Editing a nanobody against a viral minor tail protein

The target is a viral minor tail protein, or possibly one domain of it: MSVSINIGHTPNYATVYVGSLRLEFSYQTVIAFYGPDDSAVSVNAWGPTTGKHLNRVDGGDKANRVERDEFTRRLDAQLSKIGLS

The starting nanobody, numbered sequentially like the target rather than by an antibody scheme: QVQLVESGGGLVQAGDSLRVSCAGSGFTFSMASLGWFRQAPGKEREFVASIYNKRNINYADSVRGRFTISRDNAESMMYLQMNSLKPEDTAVYYCAAARWPPDDVEDPSEYHYWGQGTQVTVSS

Co-folded model of the target and the binder:
């Protein structure tokens, strides 16, 4: 399983690839994931900087964002499918 | 299983308009980055247009101002409106999807799924 990290020009924002899964980090927190079976973007439970990171992810489509408990459950399911949880 | 199916190709005259469509299934369409590529005989497949969301739409220089890409996530459809068609637009047009936004939208290797293509022929 390969793991790679892309740290671009956006401060405190990183993209991590783990096998077939792509994760978007704001600081140390996953705010979006793209998996083979499921993908989601979290609601903003933090501040304006994470809000800008989230807007970069989905263009500001807040209506389709997922509450943190559900987001975490679905992320954990994707991680389990690739052997990481 | 993932499917991308193009339709709407045909034979038109220079100056005409044509709309090609792509239906997607078997993946999370609303979060995919979508693209149109084209390939003329004897040439490499080339980028035409891409769309992730309303803030991330890209066009090849050769089609900018003439072609418009759009998507309908509710119907899992992507479209390419081609206006002011020229003979050099003659090609097979391919629908492509990436499960996440590519770093280089013009690089075909960043797209995970491909359709079979639809022929567009523009006569002078």
């Amino acid at each position: 399983m390969s793991v790679s990290i892309n740290i671009g020009h956006t401060p405190n924002y990183a993209t991590v690839y783990v096998g077939s899964l792509r994760l978007e980090f704001s600081y140390q927190t996953v705010i979006a994931f793209y998996g083979p079976d499921d993908s989601a973007v979290s609601v903003n439970a933090w501040g304006p900087t994470t809000g800008k990171h989230l807007n970069r992810v989905d263009g500001g489509d807040k209506a389709n964002r997922v509450e943190r408990d559900e987001f975490t459950r679905r992320l954990d399911a994707q991680l389990s499918k690739i052997g990481l949880s | 299983q993932v499917q991308l199916v193009e339709s709407g190709g045909g034979l038109v005259q220079a100056g005409d308009s044509l709309r090609v469509s792509c239906a997607g299934s078997g993946f999370t369409f609303s979060m995919a980055s979508l693209g149109w590529f084209r390939q003329a005989p004897g040439k490499e497949r080339e980028f035409v247009a891409s769309i992730y969301n309303k803030r991330n739409i890209n066009y090849a220089d050769s089609v900018r101002g003439r072609f418009t890409i759009s998507r309908d996530n509710a119907e899992s459809m992507m479209y390419l409106q081609m206006n002011s068609l020229k003979p050099e637009d003659t090609a097979v047009y391919y629908c492509a999807a990436a499960r996440w936004p590519p770093d280089d939208v013009e690089d075909p290797s960043e797209y995970h799924y491909w359709g079979q293509g639809t022929q567009v022929t523009v006569s002078s």

All structures and binding outcomes here are computed predictions, not measurements.

Q: In the nanobody's CDR3, R99 hydrogen-bonds to the backbone of target S20, and D103 grazes target N6 and Y17. What happens with R99→W and D103→L together?

A: The variant underperforms in silico, so the starting design remains the baseline. No reliable binding pose emerges. Two charged side chains become hydrophobic at once, and this variant alone cannot show which edit is responsible.

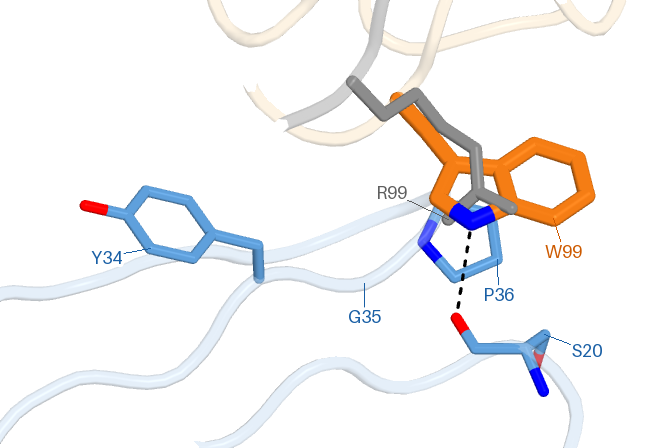
R99→W is shown with target S20, Y34, G35 and P36, with the old side chain gray, the new one orange and the target's residues blue. Only one of the repeated predictions is pictured each time, with dashes for its possible hydrogen bonds; some don't hold up in repeat predictions, and the text doesn't count them.

Q: Y52 in CDR2 hydrogen-bonds to target Y34 and to the backbone of V57, and also rests against V57. How does Y52→L fare?

A: It performs about level with the baseline in silico and is not adopted. L52 makes no consistent contact with the target, so the tyrosine's interactions appear to add little overall.

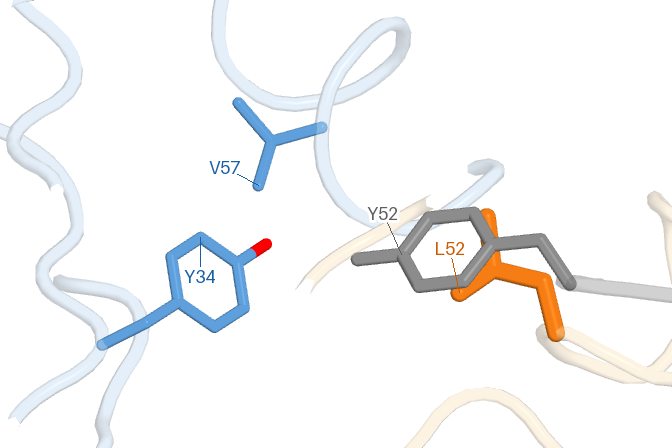
Y52→L is shown with target Y34 and V57.

Q: K54 in CDR2 brushes target G59, while W100 in CDR3 lies against Y17, S20, R22 and Y34. What do K54→T and W100→Q do?

A: The pair is predicted to destabilize the complex and is dropped. The nanobody can no longer be placed with confidence. Losing tryptophan's broad ring is a plausible cause, though the two edits are not tested separately.

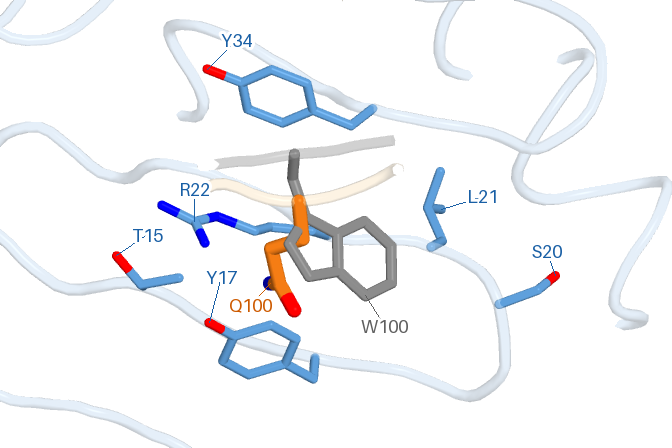
W100→Q, laid onto the baseline's pose, is shown with target T15, Y17, S20, L21, R22 and Y34.

Q: What about R99→Y by itself, replacing the CDR3 arginine that bonds to the backbone of target S20?

A: This variant outperforms by a wide margin in silico and becomes the baseline. Y99 keeps the S20 bond and adds packing against target Y34, G35 and P36. Elsewhere, binder T28 now contacts target S39 and bonds to its backbone, and W100 reaches target L21. Tyrosine probably suits this spot because its flat ring can cover the uncharged surface where a strand runs into a loop, while its hydroxyl can form a hydrogen bond.

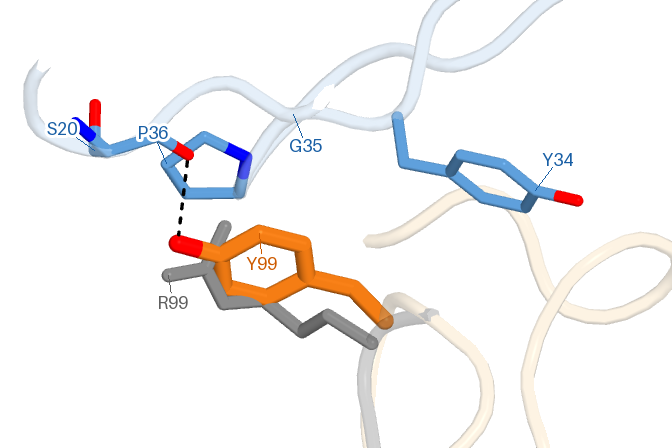
R99→Y is shown with target S20, Y34, G35 and P36.

Q: Binder Y99 now bonds to the target's S20 backbone and lies on Y34, G35 and P36. What does Y99→W do?

A: It is predicted to destabilize the complex greatly, and tyrosine stays. W99 makes the same bond and touches the same residues, so the contacts do not explain the drop; the larger ring may simply fit less well. Since W99 alone still yields a pose, D103→L probably contributed to the loss of one in the first variant.

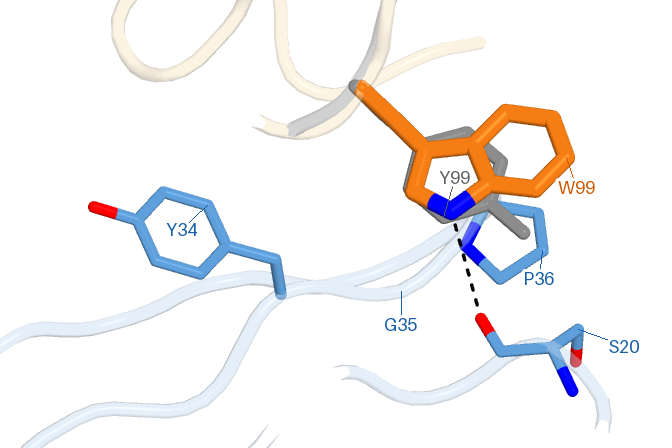
Y99→W is shown with target S20, Y34, G35 and P36.

Q: T28 in CDR1 sits against target S39 and hydrogen-bonds to its backbone. How does T28→H compare?

A: In silico it underperforms badly and is set aside. H28 keeps the backbone bond and adds one to target D38, but stops packing on S39. Binder N53 and R55 gain bonds to the backbone of target D58 and G59. Meanwhile, binder M31 loses target V41, and Y52 and Y99 lose their bonds to the backbone of V57 and S20. The bulkier ring seems to shift the whole nanobody, at a cost the new bonds do not repay.

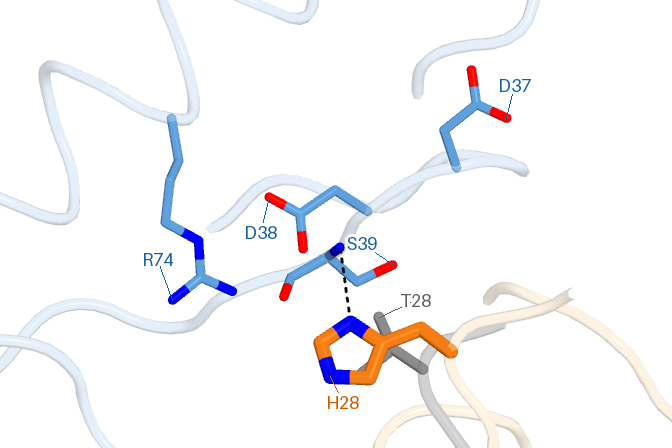
T28→H is shown with target D37, D38, S39 and R74.

Q: Y113, near the end of CDR3, hydrogen-bonds to the backbone of target P36. What follows from Y113→P?

A: The edit is predicted to destabilize the complex severely and is not kept. No dependable pose is found. Proline removes the aromatic ring and restricts the backbone, either of which could disturb how CDR3 meets the target loop.

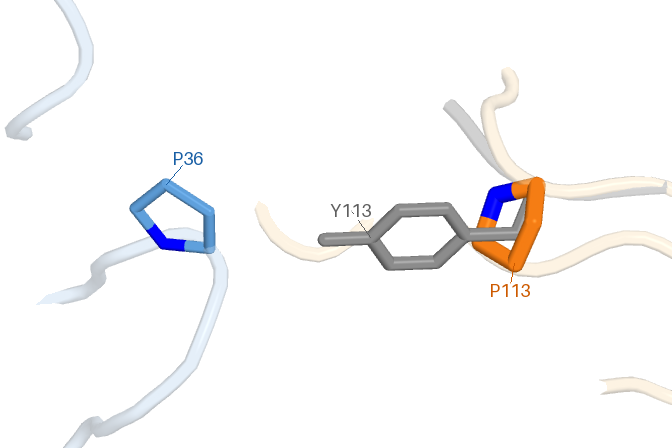
Y113→P, laid onto the baseline's pose, is shown with target P36.

Q: What does Y99→Q do to the CDR3 position that links the target's S20 backbone with Y34, G35 and P36?

A: The variant heavily underperforms in silico, so Y99 remains. Q99 still bonds to S20 but packs only against G35, and binder Y113 loses its bond to target P36. Arginine, tryptophan and glutamine all make the S20 bond, so tyrosine's advantage likely lies in the particular shape of its ring.

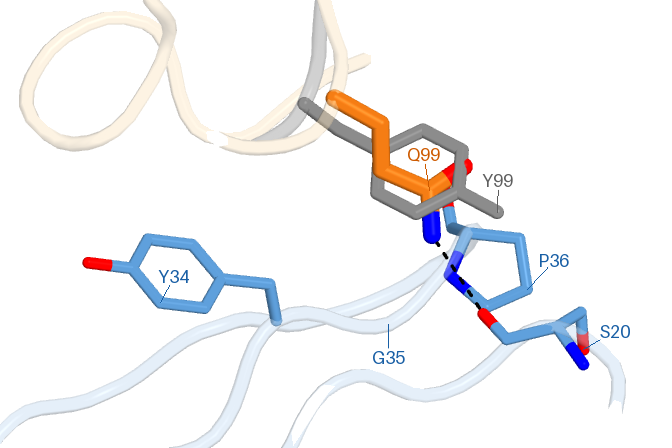
Y99→Q is shown with target S20, Y34, G35 and P36.

Q: Binder T28 contacts target S39, while P101 in CDR3 rests on target Y34 and bonds through its own backbone to R22. What happens with T28→H plus P101→Y?

A: Together they are predicted to destabilize the complex sharply, and neither is retained. The model finds no convincing placement. T28→H alone still gave a pose, which suggests that P101→Y does further harm, perhaps because proline holds the loop in shape.

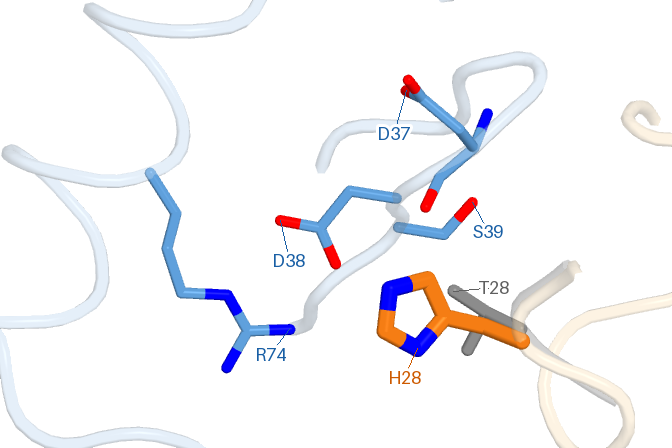
T28→H, laid onto the baseline's pose, is shown with target D37, D38, S39 and R74.

Q: And T28→H with W100→H, where binder T28 meets target S39 and W100 spans Y17, S20, L21, R22 and Y34?

A: This pair underperforms by a long way in silico and is discarded. The pose again becomes uncertain. T28→H is already costly alone, but the added loss of the pose suggests that a small, polar ring cannot cover the surface tryptophan does.

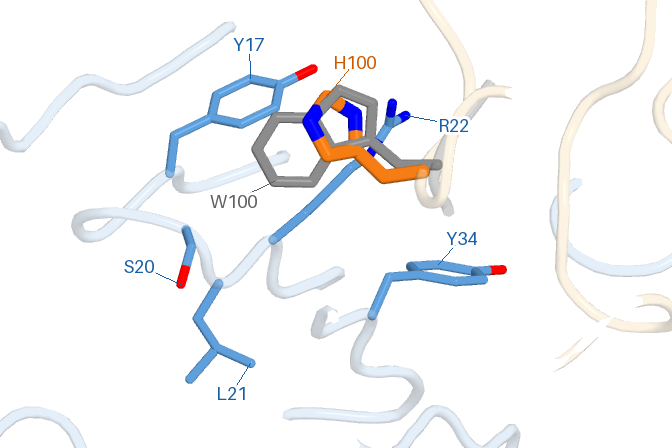
W100→H is shown with target Y17, S20, L21, R22 and Y34.

Q: How does Y113→T fare, in place of the CDR3 tyrosine bonded to the backbone of target P36?

A: It is predicted to destabilize the complex strongly, leaving the baseline as it is. No trustworthy pose results. Threonine has a hydroxyl too, but is probably too short to fill the space that the ring occupies.

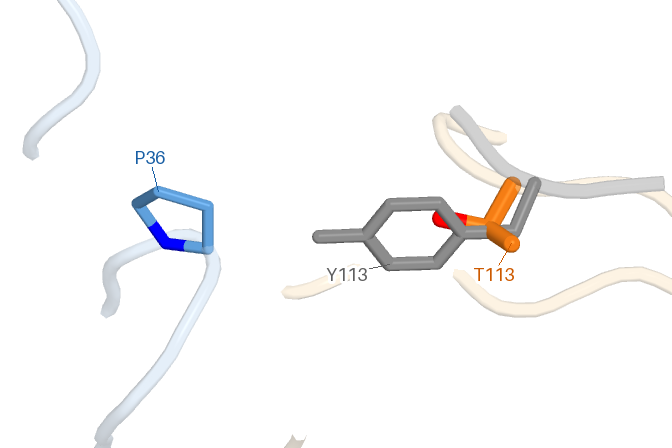
Y113→T is shown with target P36.

Q: What about Y113→R, which puts a long, charged side chain at that same contact with target P36?

A: The variant underperforms drastically in silico and is also dropped, with no secure placement on the target. Arginine has reach and hydrogen-bond donors, so those qualities alone appear insufficient here.

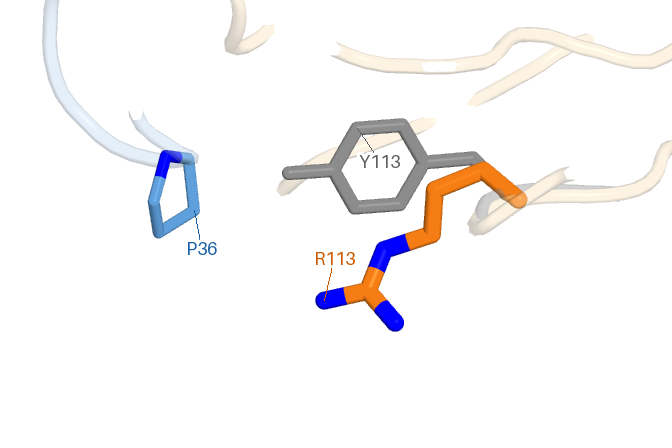
Y113→R is shown with target P36.

Q: F27 in CDR1 only skims target P36. What does F27→I do?

A: It is predicted to destabilize the complex substantially, and F27 stays. The nanobody has no well-defined pose. Such a marginal contact does not account for the result. Phenylalanine here often supports the fold of CDR1, so it may help position binder T28 and M31.

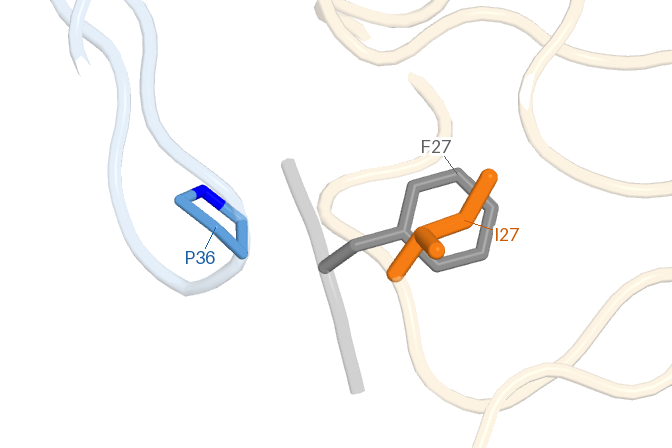
F27→I is shown with target P36.

Q: S30 in CDR1 has no consistent contact with the target. How does S30→F compare?

A: The variant outperforms in silico and is carried forward as the baseline. F30 packs against N64 in a target helix, and binder P101 gains packing on target R22. The ring likely helps by covering surface that serine is too short to reach.

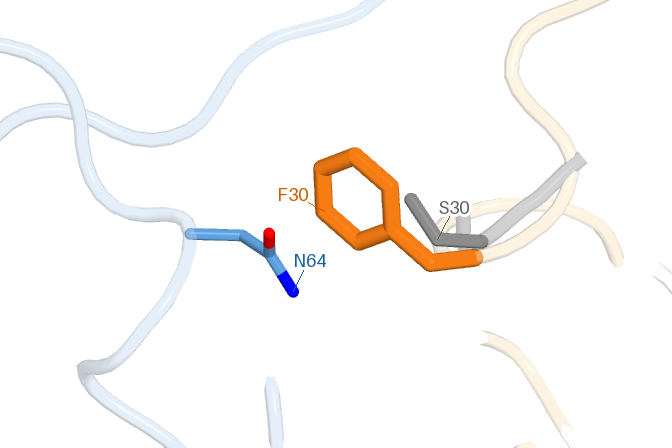
S30→F is shown with target N64.

Q: In CDR2, Y52 bonds to target Y34 and the V57 backbone, while N53 lightly touches V57, D58 and G59. What do Y52→K and N53→R do together?

A: They are predicted to stabilize the complex greatly, and both enter the baseline. K52 has no lasting target contact, but R53 packs against target D58 and forms a salt bridge with D61. Binder K54 now lies on D58 and bonds to the backbone of target R56, and Y99 adds packing on target S20. Positive charge plausibly suits this acidic stretch, and removing the tyrosine may let the loop resettle. The gain belongs to the pair, since neither edit is made alone.

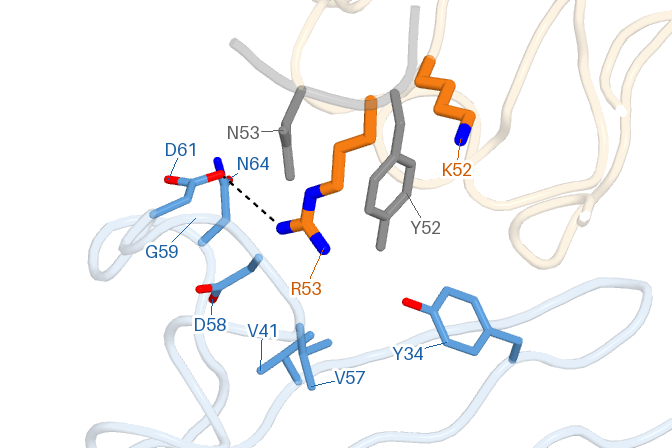
N53→R and Y52→K are shown with target Y34, V41, V57, D58, G59, D61 and N64.

Q: Binder R53 now rests on target D58 and pairs with D61. What is the effect of R53→H?

A: It underperforms in silico, so arginine is kept. H53 still touches D58, but the salt bridge is gone. Binder K54 loses its contacts with target R56 and D58, and Y113 loses the packing it has by now on target P36. Histidine is shorter and mostly uncharged, which supports the idea that arginine's reach and charge help anchor CDR2.

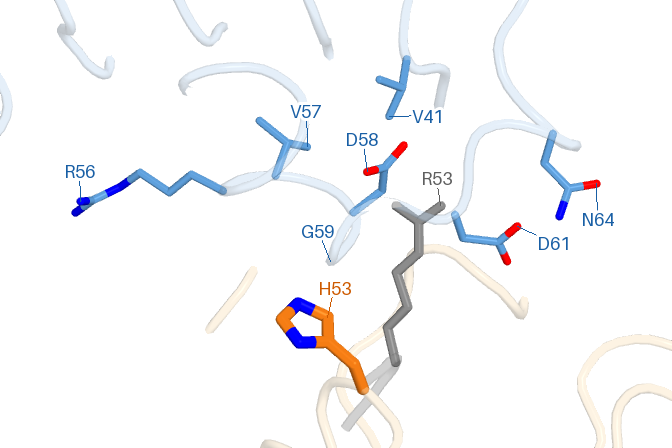
R53→H is shown with target V41, R56, V57, D58, G59, D61 and N64.

Q: What does T28→F do, replacing the CDR1 threonine that packs on target S39 and bonds to its backbone?

A: The edit is predicted to destabilize the complex severely and is left out. No credible pose remains. Phenylalanine's side chain cannot form that bond, but histidine kept it and also fared poorly, so bulk is the likelier shared problem.

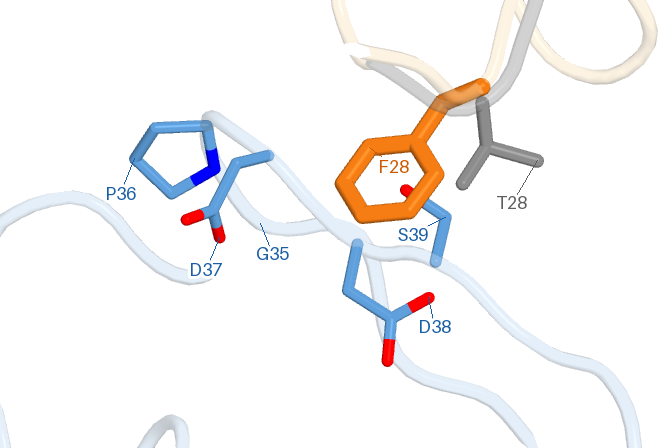
T28→F, laid onto the baseline's pose, is shown with target G35, P36, D37, D38 and S39.

Q: Binder Y113 both packs against target P36 and bonds to its backbone. How does Y113→F fare?

A: It is predicted to leave the complex about as stable as before, and the baseline keeps tyrosine. F113 retains the packing without the bond, while binder M31 loses contact with target V41. Set beside proline, threonine and arginine, this suggests that the aromatic ring matters much more than the hydroxyl.

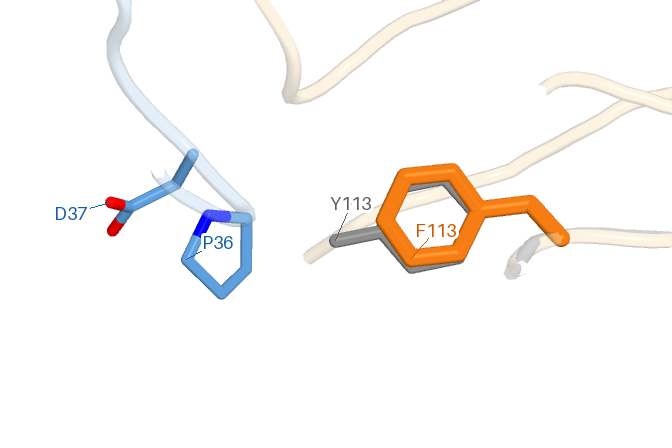
Y113→F is shown with target P36 and D37.

The best design carries S30→F, Y52→K, N53→R and R99→Y. It far outperforms the start in silico, and its interface is predicted with confidence.

Its sequence is: QVQLVESGGGLVQAGDSLRVSCAGSGFTFFMASLGWFRQAPGKEREFVASIKRKRNINYADSVRGRFTISRDNAESMMYLQMNSLKPEDTAVYYCAAAYWPPDDVEDPSEYHYWGQGTQVTVSS

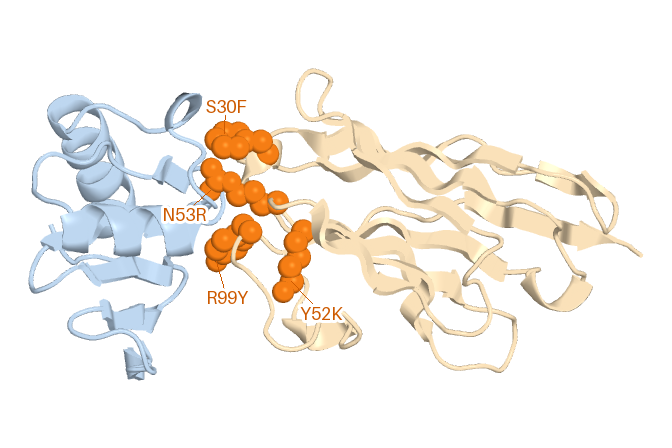
The whole final complex is shown with the target pale blue, the binder pale orange and the side chains that differ from the start as orange spheres.

Against this target, the predictions favor an aromatic CDR3 covering the surface around target S20, Y34 and P36. Binder position 99 does best with tyrosine, and position 113 accepts tyrosine or phenylalanine. W100 and P101 contact target R22 and Y34 and look worth keeping, although they were changed only alongside other edits.

In CDR1, the predictions favor a small threonine at 28 against target S39 and phenylalanine at 27 and 30, the latter reaching target N64. Binder M31 lies across target Y34 and S39 to V41, but was never varied. In CDR2, they favor arginine at 53 facing target D58 and D61, with K54 alongside, while position 52 appears to need no direct contact.

The changes to avoid are a bulky ring at 28, isoleucine at 27, tryptophan or glutamine at 99, histidine at 53 and loss of the aromatic ring at 113. Throughout, side-chain fit and complementary charge appear to matter more to predicted binding than extra hydrogen bonds.